# Designing a minibinder against NADH-quinone oxidoreductase

The target is NADH-quinone oxidoreductase from the PVC group, possibly a single domain of it.

Target sequence: MNGPATEQVLRERLGERLRGFRQHSPRRFYAEVAPESVPEVTRLLFRELGLRLQTVTGTDGGDHMELLYHWANDGEGYVLSIRTRIDREKPEIASVAEICKGAEWIEREIWELLGVNFTGHPDLRHLLLRDDWPEGACPLRRDYRKGEGDG

Starting binder: SDFFKEMEKKIEEFKENKKNDDYGFQMYVEFENDEDREKFKELIKELREAVLESGQPWKFKLMVGRRDGKQFMKIGVGKKEEFFENFDQ

Folding the sequences together gives this model.
């Protein structure tokens, strides 16, 4: 299923919850959904359409936090990136690890470095920073404060 | 191996540029073993401390993935959006 056909499936399933679908280049597509729609989109792309979760990008821009889930269609040779914006002061989103196992480990790294709380994650604990890292100390958050590291 | 030497170099350059609004950088690391993870932990702590000392509103991007069975990360640091153009490419 090519990118334009995937767009149509997304529009039929999500209606107005699908925002900003665009073709950036012949092989790169972008769309935005609200955070609460990410699990449904994950089920559609992973389980129904057979796309592979390639990578996830987390951004702390200062006025919001953003997640970008990069889904590869290896057979058709394109990447569909699902963008979602979350509240920066209470950065949480439902984990998709129970839907797509490949997300489990990625979510842990985004959590420990950027502080996004992946709710319902089966094992949200440090991987790189280990247990001796100060709790709440997320080194890639823009507002990482000294008091949070002092623990 | 050379990834963490480059990361260390980028962090030292950041320390010299922490008040420069036009400064930004990207770095890429791969992890083979626990030694790599310990090296990353040391360096990311050093970056964290420099960011705090700067008192400046740095922006961050973090890409996480796997390649050939290895975890990799790409990290972008900057104040201006142009430093993050093509970050996901």
């Amino acid at each position: 299923m090519n990118g334009p056909a995937t767009e149509q499936v997304l529009r039929e399933r999500l209606g107005e919850r699908l925002r900003g679908f665009r073709q950036h280049s012949p092989r790169r597509f972008y769309a935005e959904v609200a955070p609460e729609s990410v699990p449904e989109v994950t089920r559609l792309l992973f389980r129904e359409l057979g796309l592979r979760l390639q990578t996830v990008t987390g951004t702390d821009g200062g006025d919001h936090m953003e997640l970008l889930y990069h889904w590869a269609n290896d057979g058709e040779g394109y990447v569909l990136s699902i963008r979602t914006r979350i509240d920066r002061e209470k950065p949480e989103i439902a984990s998709v690890a129970e839907i797509c196992k490949g997300a489990e480990w990625i979510e842990r790294e985004i959590w420990e470095l950027l502080g996004v709380n992946f709710t319902g994650h089966p094992d949200l604990r440090h991987l790189l920073l280990r247990d001796d890292w100060p709790e709440g100390a997320c080194p890639l958050r823009r507002d990482y404060r000294k008091g949070e590291g002092d623990g | 191996s050379d990834f963490f030497k480059e990361m260390e170099k980028k962090i030292e350059e950041f320390k010299e540029n922490k008040k420069n609004d036009d400064y930004g950088f990207q770095m890429y690391v791969e992890f083979e073993n626990d030694e790599d993870r310990e090296k990353f932990k040391e360096l990311i702590k050093e970056l964290r401390e420099a960011v705090l000392e700067s008192g400046q509103p740095w922006k961050f991007k973090l890409m996480v993935g796997r390649r050939d069975g290895k975890q990799f990360m790409k990290i972008g640091v900057g104040k201006k959006e142009e430093f993050f153009e093509n970050f996901d490419q």

All structures and binding effects described here are predicted by computation, and none has been measured.

## Round 1: R48->L

What happens when leucine replaces R48 in the binder's second helix? Computed binding goes down sharply, and the starting design remains the template. The arginine lies against the target's W133, P139 and Y144 and hydrogen-bonds to Y144. Leucine keeps only P139 and adds L140, so the loss probably reflects its shorter reach and lack of a polar tip.

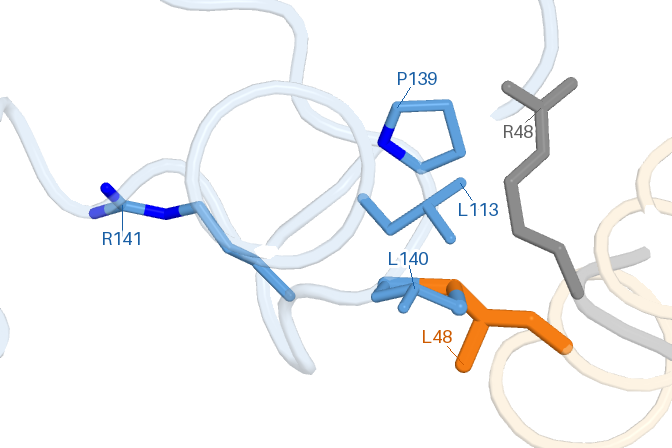
R48->L near the target's L113, P139, L140 and R141, with the old binder overlaid on the new pose, the old side chain gray, the new one orange and target residues blue. In every panel, a dashed line is a polar contact in that particular model; the text counts only contacts that most of the models share.

## Round 2: I75->R

How does arginine fare in place of I75, on the binder's third strand? Computed binding drops steeply. Isoleucine makes a nonpolar contact with the target's L140, whereas the variant cannot be placed reliably on the target. A long, charged side chain is presumably hard to accommodate in this greasy spot.

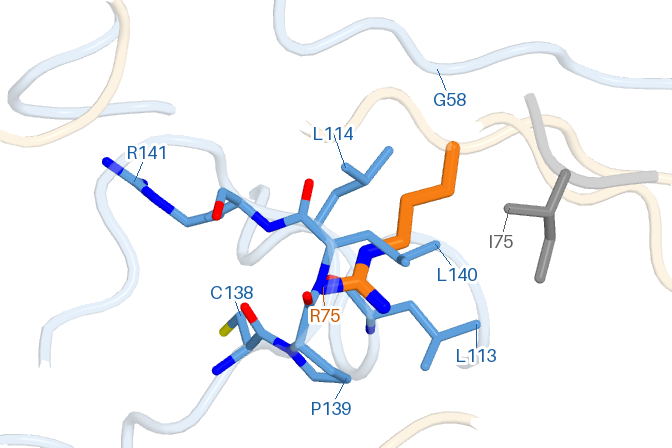
I75->R overlaid on the earlier pose, near the target's L113, L114, P139 and L140.

## Round 3: K41->R

Does it matter which positive residue occupies position 41 of the binder's second helix? It does: computed binding goes up, and this variant becomes the template. Lysine touches the target's L129 and W133 and forms a salt bridge with D132. Arginine gives up that bridge, keeps the other contacts, and adds a contact with R130 and a hydrogen bond to the backbone of L128. The binder's D88 also gains a backbone hydrogen bond to the target's R28. These additions appear to outweigh both the lost bridge and the nearby positive charge of R130.

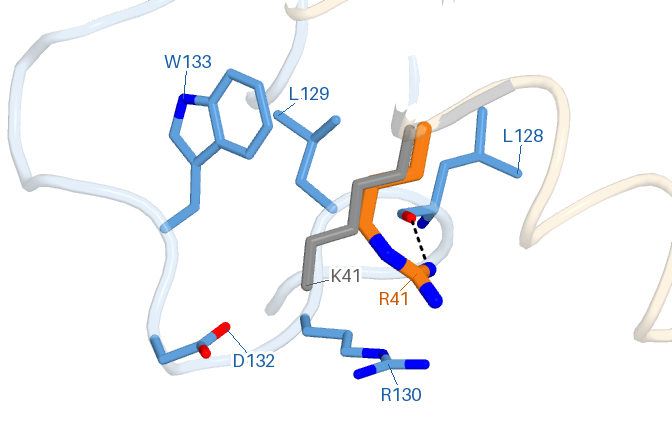
K41->R beside the target's L128, L129, R130, D132 and W133.

## Round 4: Q71->P

What does proline do at position 71, in the binder's third strand? It sends computed binding far down. In the template, glutamine touches and hydrogen-bonds to the target's E109. Proline has no lasting contact with the target, and the binder adopts a different pose. Because proline lacks a backbone NH and restricts the chain's angles, it may also distort the strand.

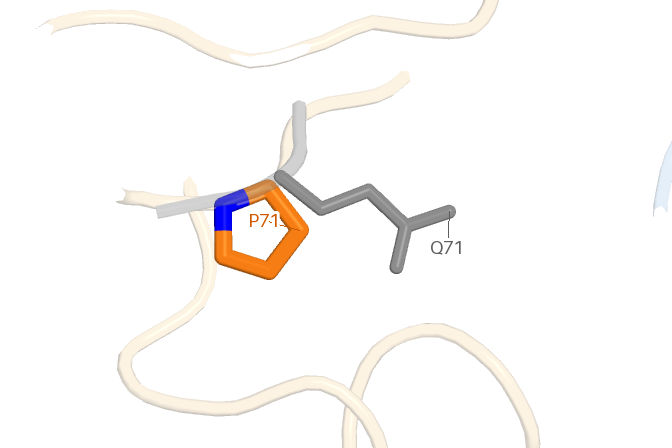
Q71->P with the old binder overlaid on the new pose, and no target residue near enough to be drawn.

## Round 5: L62->R

Can arginine stand in for L62 on the binder's second strand? Computed binding falls a long way. Leucine nestles among the target's I110, L113, L114 and L140 while its backbone pairs with G58. With arginine, those contacts vanish, the pose changes, and the backbone pairs with the target's D60 instead. The likely cause is the cost of burying a charge in a hydrophobic pocket.

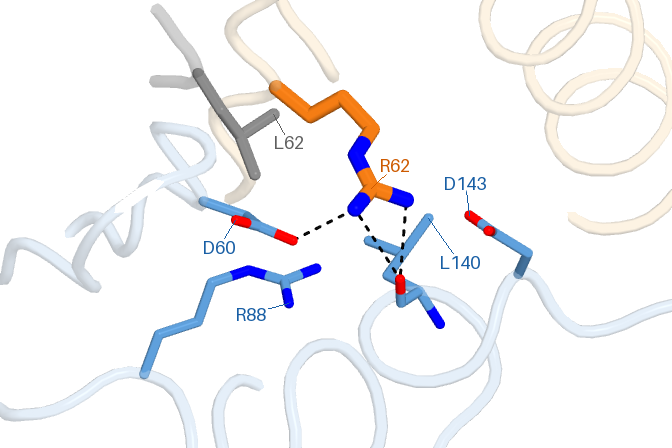
L62->R near the target's D60, R88, L140 and D143, with the old binder overlaid on the new pose.

## Round 6: F60->Y

Further along that strand, what comes of adding a hydroxyl to the binder's F60? Computed binding is essentially unchanged, and the template stays. Tyrosine preserves the backbone hydrogen bond with the target's D60 but loses phenylalanine's contacts with L140, R141 and R142. The binder's E38 also loses its salt bridge to the target's R130. The contacts do not explain why these losses cost so little.

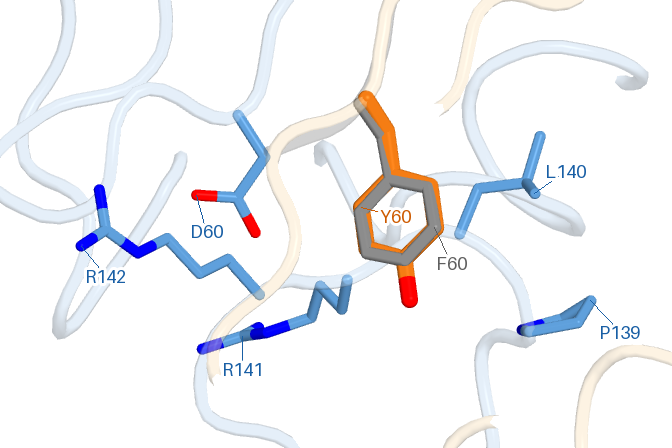
F60->Y beside the target's D60, P139, L140, R141 and R142.

## Round 7: M73->F

How does phenylalanine compare with M73 on the binder's third strand? Computed binding goes down. The ring retains methionine's contacts with the target's L113 and L128 and adds E109. Around it, however, the binder's F40, V64 and Q71 lose touch with the target's L113, I110 and E109, respectively. A rigid ring may push its neighbors away where flexible methionine fits among them.

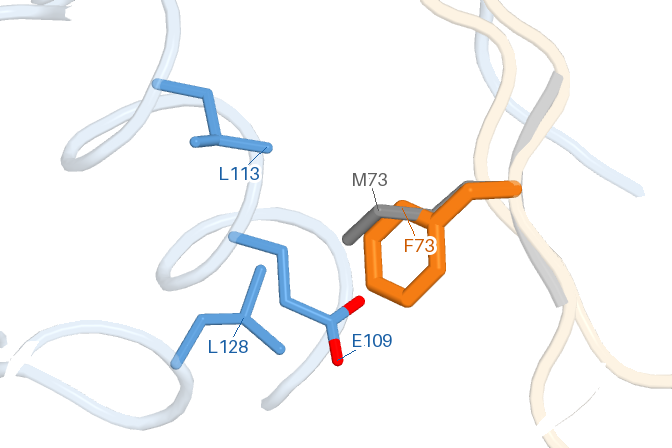
M73->F beside the target's E109, L113 and L128.

## Round 8: F40->Y

What about tyrosine for F40, in the binder's second helix? The substitution lowers computed binding. Both rings rest against the target's L113 and L128, but in the variant the binder's M73 loses the target's L128, and the binder's F60 loses the target's R142. The hydroxyl may sit poorly among leucines and unsettle the nearby packing.

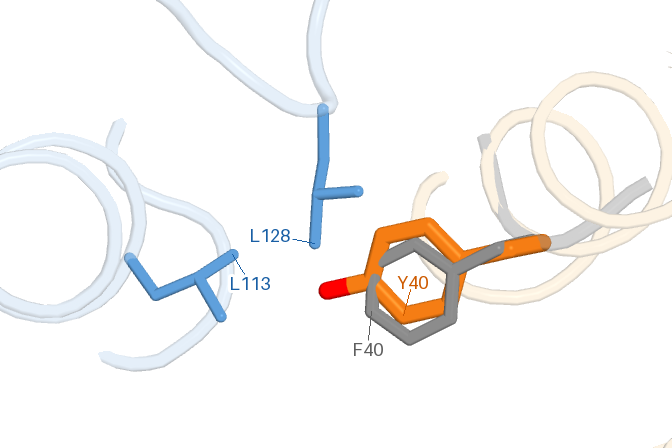
F40->Y beside the target's L113 and L128.

## Round 9: M73->R

Suppose the binder's M73 becomes arginine: which way does the prediction move? Computed binding goes down heavily. Methionine's contacts with the target's L113 and L128 give way to a complex with no dependable arrangement. Arginine is flexible too, but its charge probably suits these leucines badly, even with the target's E109 nearby.

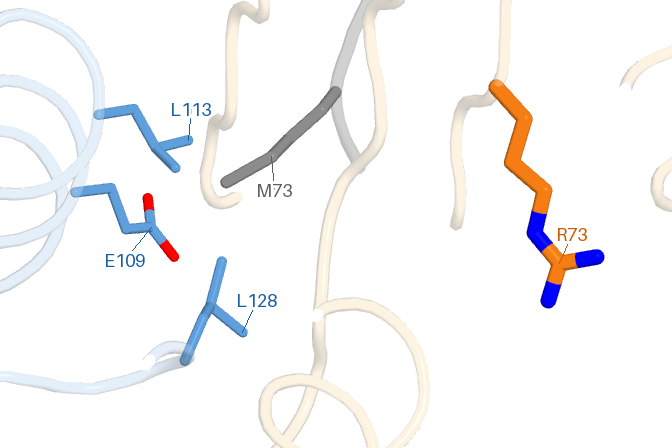
M73->R overlaid on the earlier pose, near the target's E109, L113 and L128.

## Round 10: R48->E

What follows from reversing the charge at the binder's position 48? Computed binding plunges. In the current template, arginine touches the target's P139, while the glutamate variant finds no well-defined position on the target. That contact alone does not account for so large a loss, though glutamate, like leucine before it, lacks arginine's length and positive charge.

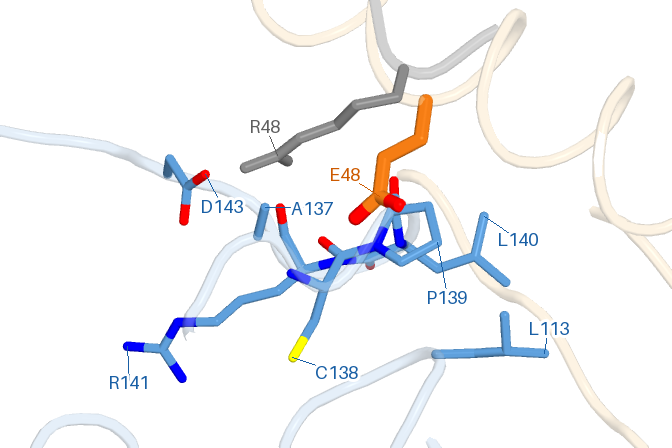
R48->E overlaid on the earlier pose, near the target's L113, P139, L140, R141 and D143.

## Round 11: M73->H

How does the smaller ring of histidine do at the binder's position 73? There is a large fall in computed binding. Where methionine meets the target's L113 and L128, histidine leaves the binder's placement uncertain. It is both rigid and polar, which may combine the drawbacks suggested by phenylalanine and arginine.

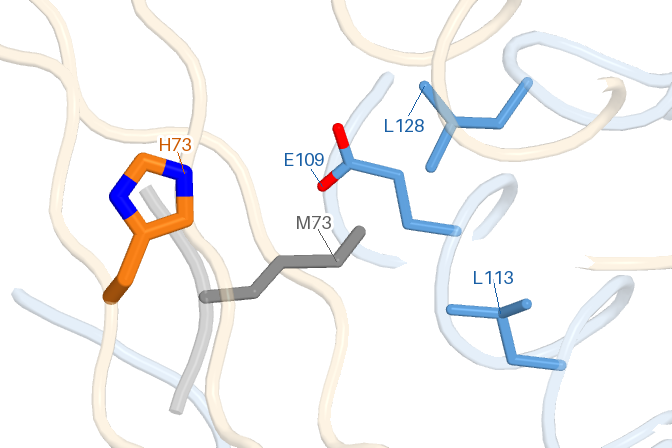
M73->H overlaid on the earlier pose, near the target's E109, L113 and L128.

## Round 12: M63->K

What is the effect of lysine in place of M63, on the binder's second strand? Computed binding goes up, and the new template carries both K41->R and M63->K. Methionine touches the target's T55, while lysine spans T55 and T57, threonines whose hydroxyls should suit a side chain with a polar end.

The pose also shifts. The binder's F31 and R37 leave the target's L128, and the binder's E38 loses its salt bridge to the target's R130. In exchange, the binder's R37 and R41 both form salt bridges with the target's E109, and R41 touches the target's E112. The gain may owe more to this new hold on the target's acidic helix than to lysine's own contacts.

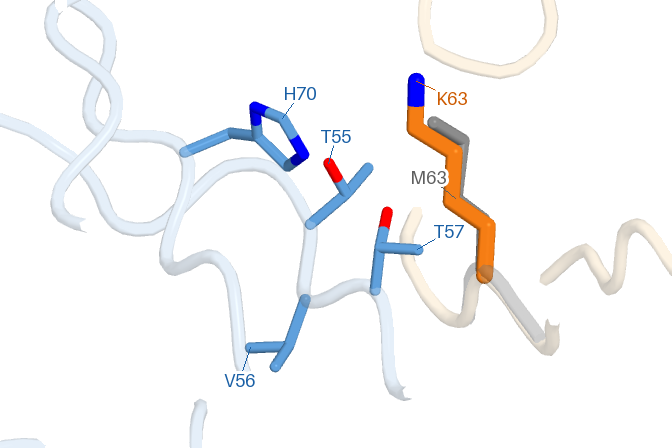
M63->K beside the target's T55, V56, T57 and H70.

## Round 13: Q71->P

On this template, what does proline do at the binder's position 71? Once more, computed binding goes down sharply. Glutamine now rests against the target's W105, and proline holds no consistent contact. The pose shifts, separating the binder's K45 from the target's E112 and the binder's R48 from the target's D60. Similar losses on two templates fit the idea that proline disturbs this strand.

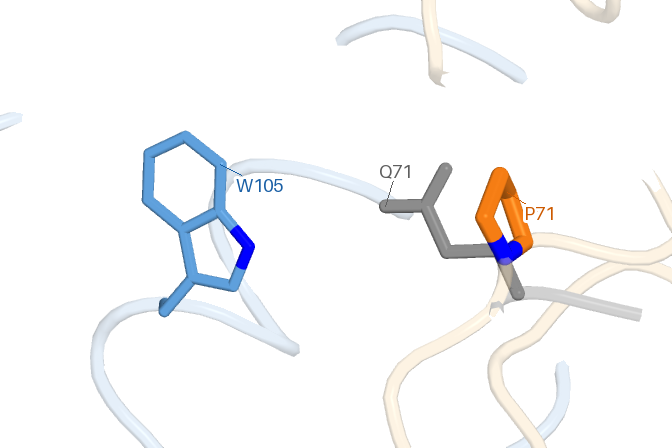
Q71->P beside the target's W105.

## Round 14: R48->V

How does the small, branched valine fare at the binder's position 48? Computed binding sinks far below the template's. Arginine now forms a salt bridge with the target's D60 and a hydrogen bond to the backbone of L113, despite the like charge of R88 nearby. Valine's side chain can supply neither, which probably explains why the variant has no convincing pose.

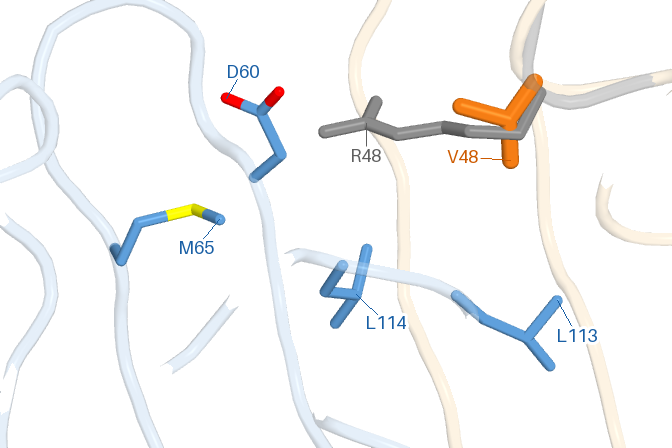
R48->V overlaid on the earlier pose, near the target's D60, M65, L113 and L114.

## Round 15: M73->Y

What does tyrosine bring to the binder's position 73? It brings a steep decline in computed binding. Methionine lies against the target's E109 and L113, and tyrosine trades that packing for a hydrogen bond to E109. The binder's L62 gains the target's L114, but the binder's R41 and K45 both lose the target's E112, including a salt bridge from K45. The new hydrogen bond seems a poor return for the disruption a bulky ring causes.

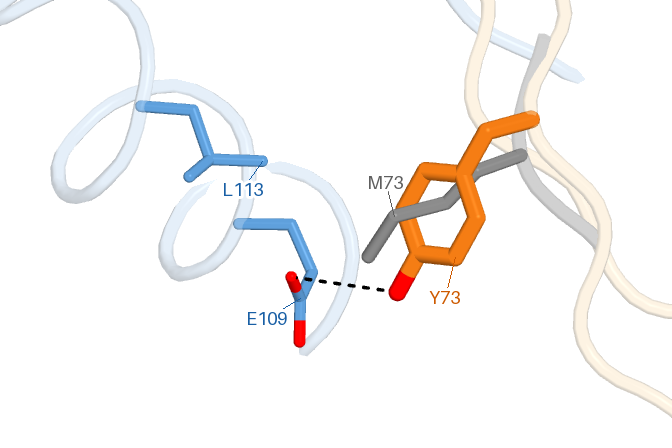
M73->Y beside the target's E109 and L113.

## Round 16: M73->Q

And glutamine, which is close in size and shape to the binder's M73? Computed binding again drops greatly. The template's contacts from methionine to the target's E109 and L113 are replaced by an unresolved binding mode. Since glutamine is also flexible and uncharged, the result suggests that methionine's nonpolar character matters along with its shape.

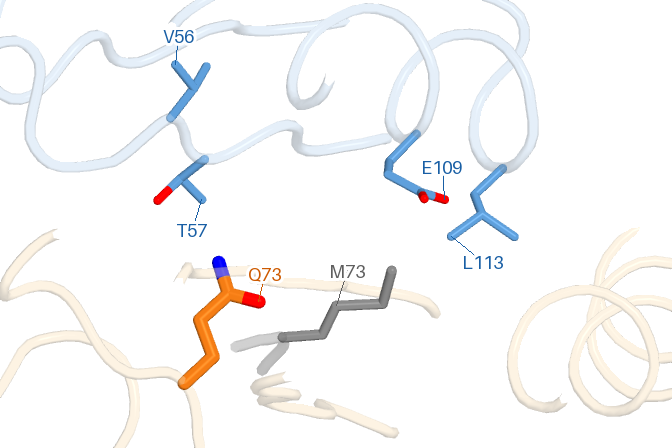
M73->Q overlaid on the earlier pose, near the target's V56, T57, E109 and L113.

## Round 17: R48->F

What if the binder's position 48 carries a large aromatic ring? Computed binding goes down by a wide margin, and the complex cannot be modelled with any certainty. Phenylalanine offers bulk but cannot reproduce arginine's bonds to the target's D60 and L113 backbone. Taken with leucine, glutamate and valine, it points to a need for a long, positive hydrogen-bond donor.

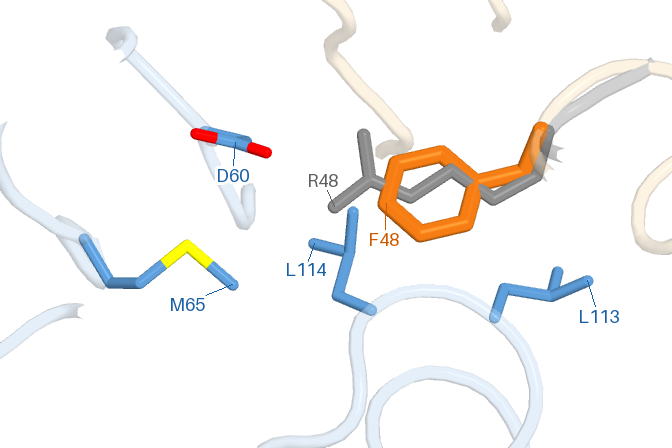
R48->F overlaid on the earlier pose, near the target's D60, M65, L113 and L114.

## Round 18: I44->E

How does the binder's second helix respond to glutamate in place of I44? Computed binding falls markedly. Isoleucine sits against the target's L113, whereas glutamate only grazes L113 and P139. As the pose shifts, the binder's E49 reaches the target's K146, but the binder's R37 and R41 lose their salt bridges to the target's E109. A negative charge is probably unwelcome on a leucine flanked by acidic residues.

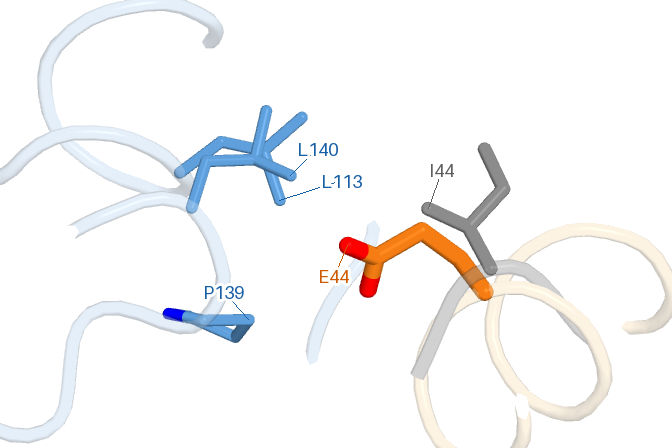
I44->E near the target's L113, P139 and L140, with the old binder overlaid on the new pose.

## Round 19: R37->K

Are arginine and lysine interchangeable at position 37 of the same binder helix? Computed binding goes down with lysine, so the template stays. Arginine touches the target's W105 and forms a salt bridge with E109, while lysine touches L128 instead. The pose slides toward the earlier arrangement: the binder's F31, E38 and F40 regain the target's L128, R130 and L113, while the binder's R41 loses the target's E109, E112 and L113. Arginine's broad, flat tip may be better at bridging a tryptophan and a glutamate.

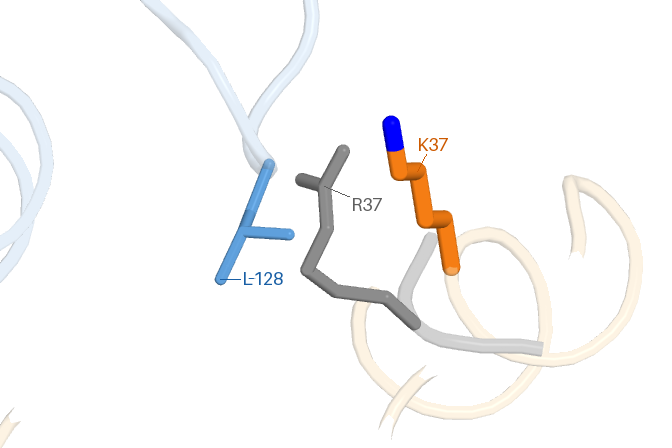
R37->K near the target's L128, with the old binder overlaid on the new pose.

## The best design

The best design is the template from round 12, carrying K41->R and M63->K. Its computed binding is far above that of the start, and its interface is predicted with confidence.

Final sequence: SDFFKEMEKKIEEFKENKKNDDYGFQMYVEFENDEDREKFRELIKELREAVLESGQPWKFKLKVGRRDGKQFMKIGVGKKEEFFENFDQ

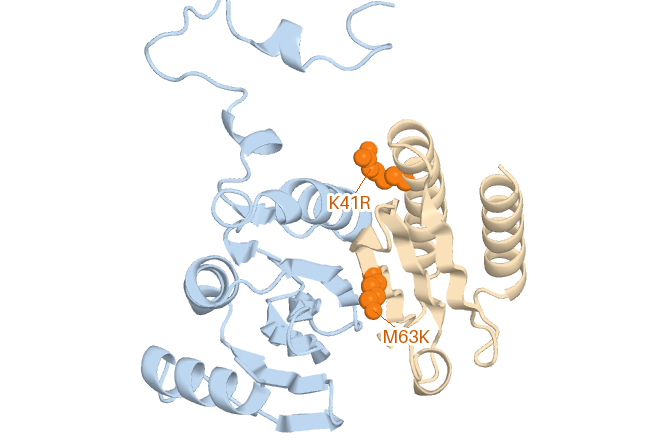
The final complex, with the target pale blue, the binder pale orange and the side chains that differ from the start as orange spheres.

## What this target wants from a binder

The predictions favor a binder strand that pairs with the target's strand, with backbone hydrogen bonds from the binder's F60, L62 and V64 to the target's D60, G58 and V56. Along it, lysine is preferred to methionine at the binder's position 63, over the target's T55 and T57, and position 60 tolerates tyrosine on the template where it is tried.

They also favor nonpolar side chains around the target's L113, supplied by the binder's I44, L62 and M73. Position 73 appears to need both flexibility and hydrophobicity, since methionine outperforms all five alternatives.

Around that core, the predictions favor positive charges on the binder's second helix. R37 and R41 pair with the target's E109, K45 with its E112, and R48 with its D60. Arginine does better than lysine at positions 37 and 41, and better than every replacement tried at 48.

The substitutions to avoid, by these predictions, are charges at the binder's nonpolar positions 44, 62 and 75, rings or polar groups at 73, tyrosine at 40, nonpolar or acidic residues at 48, and proline at 71.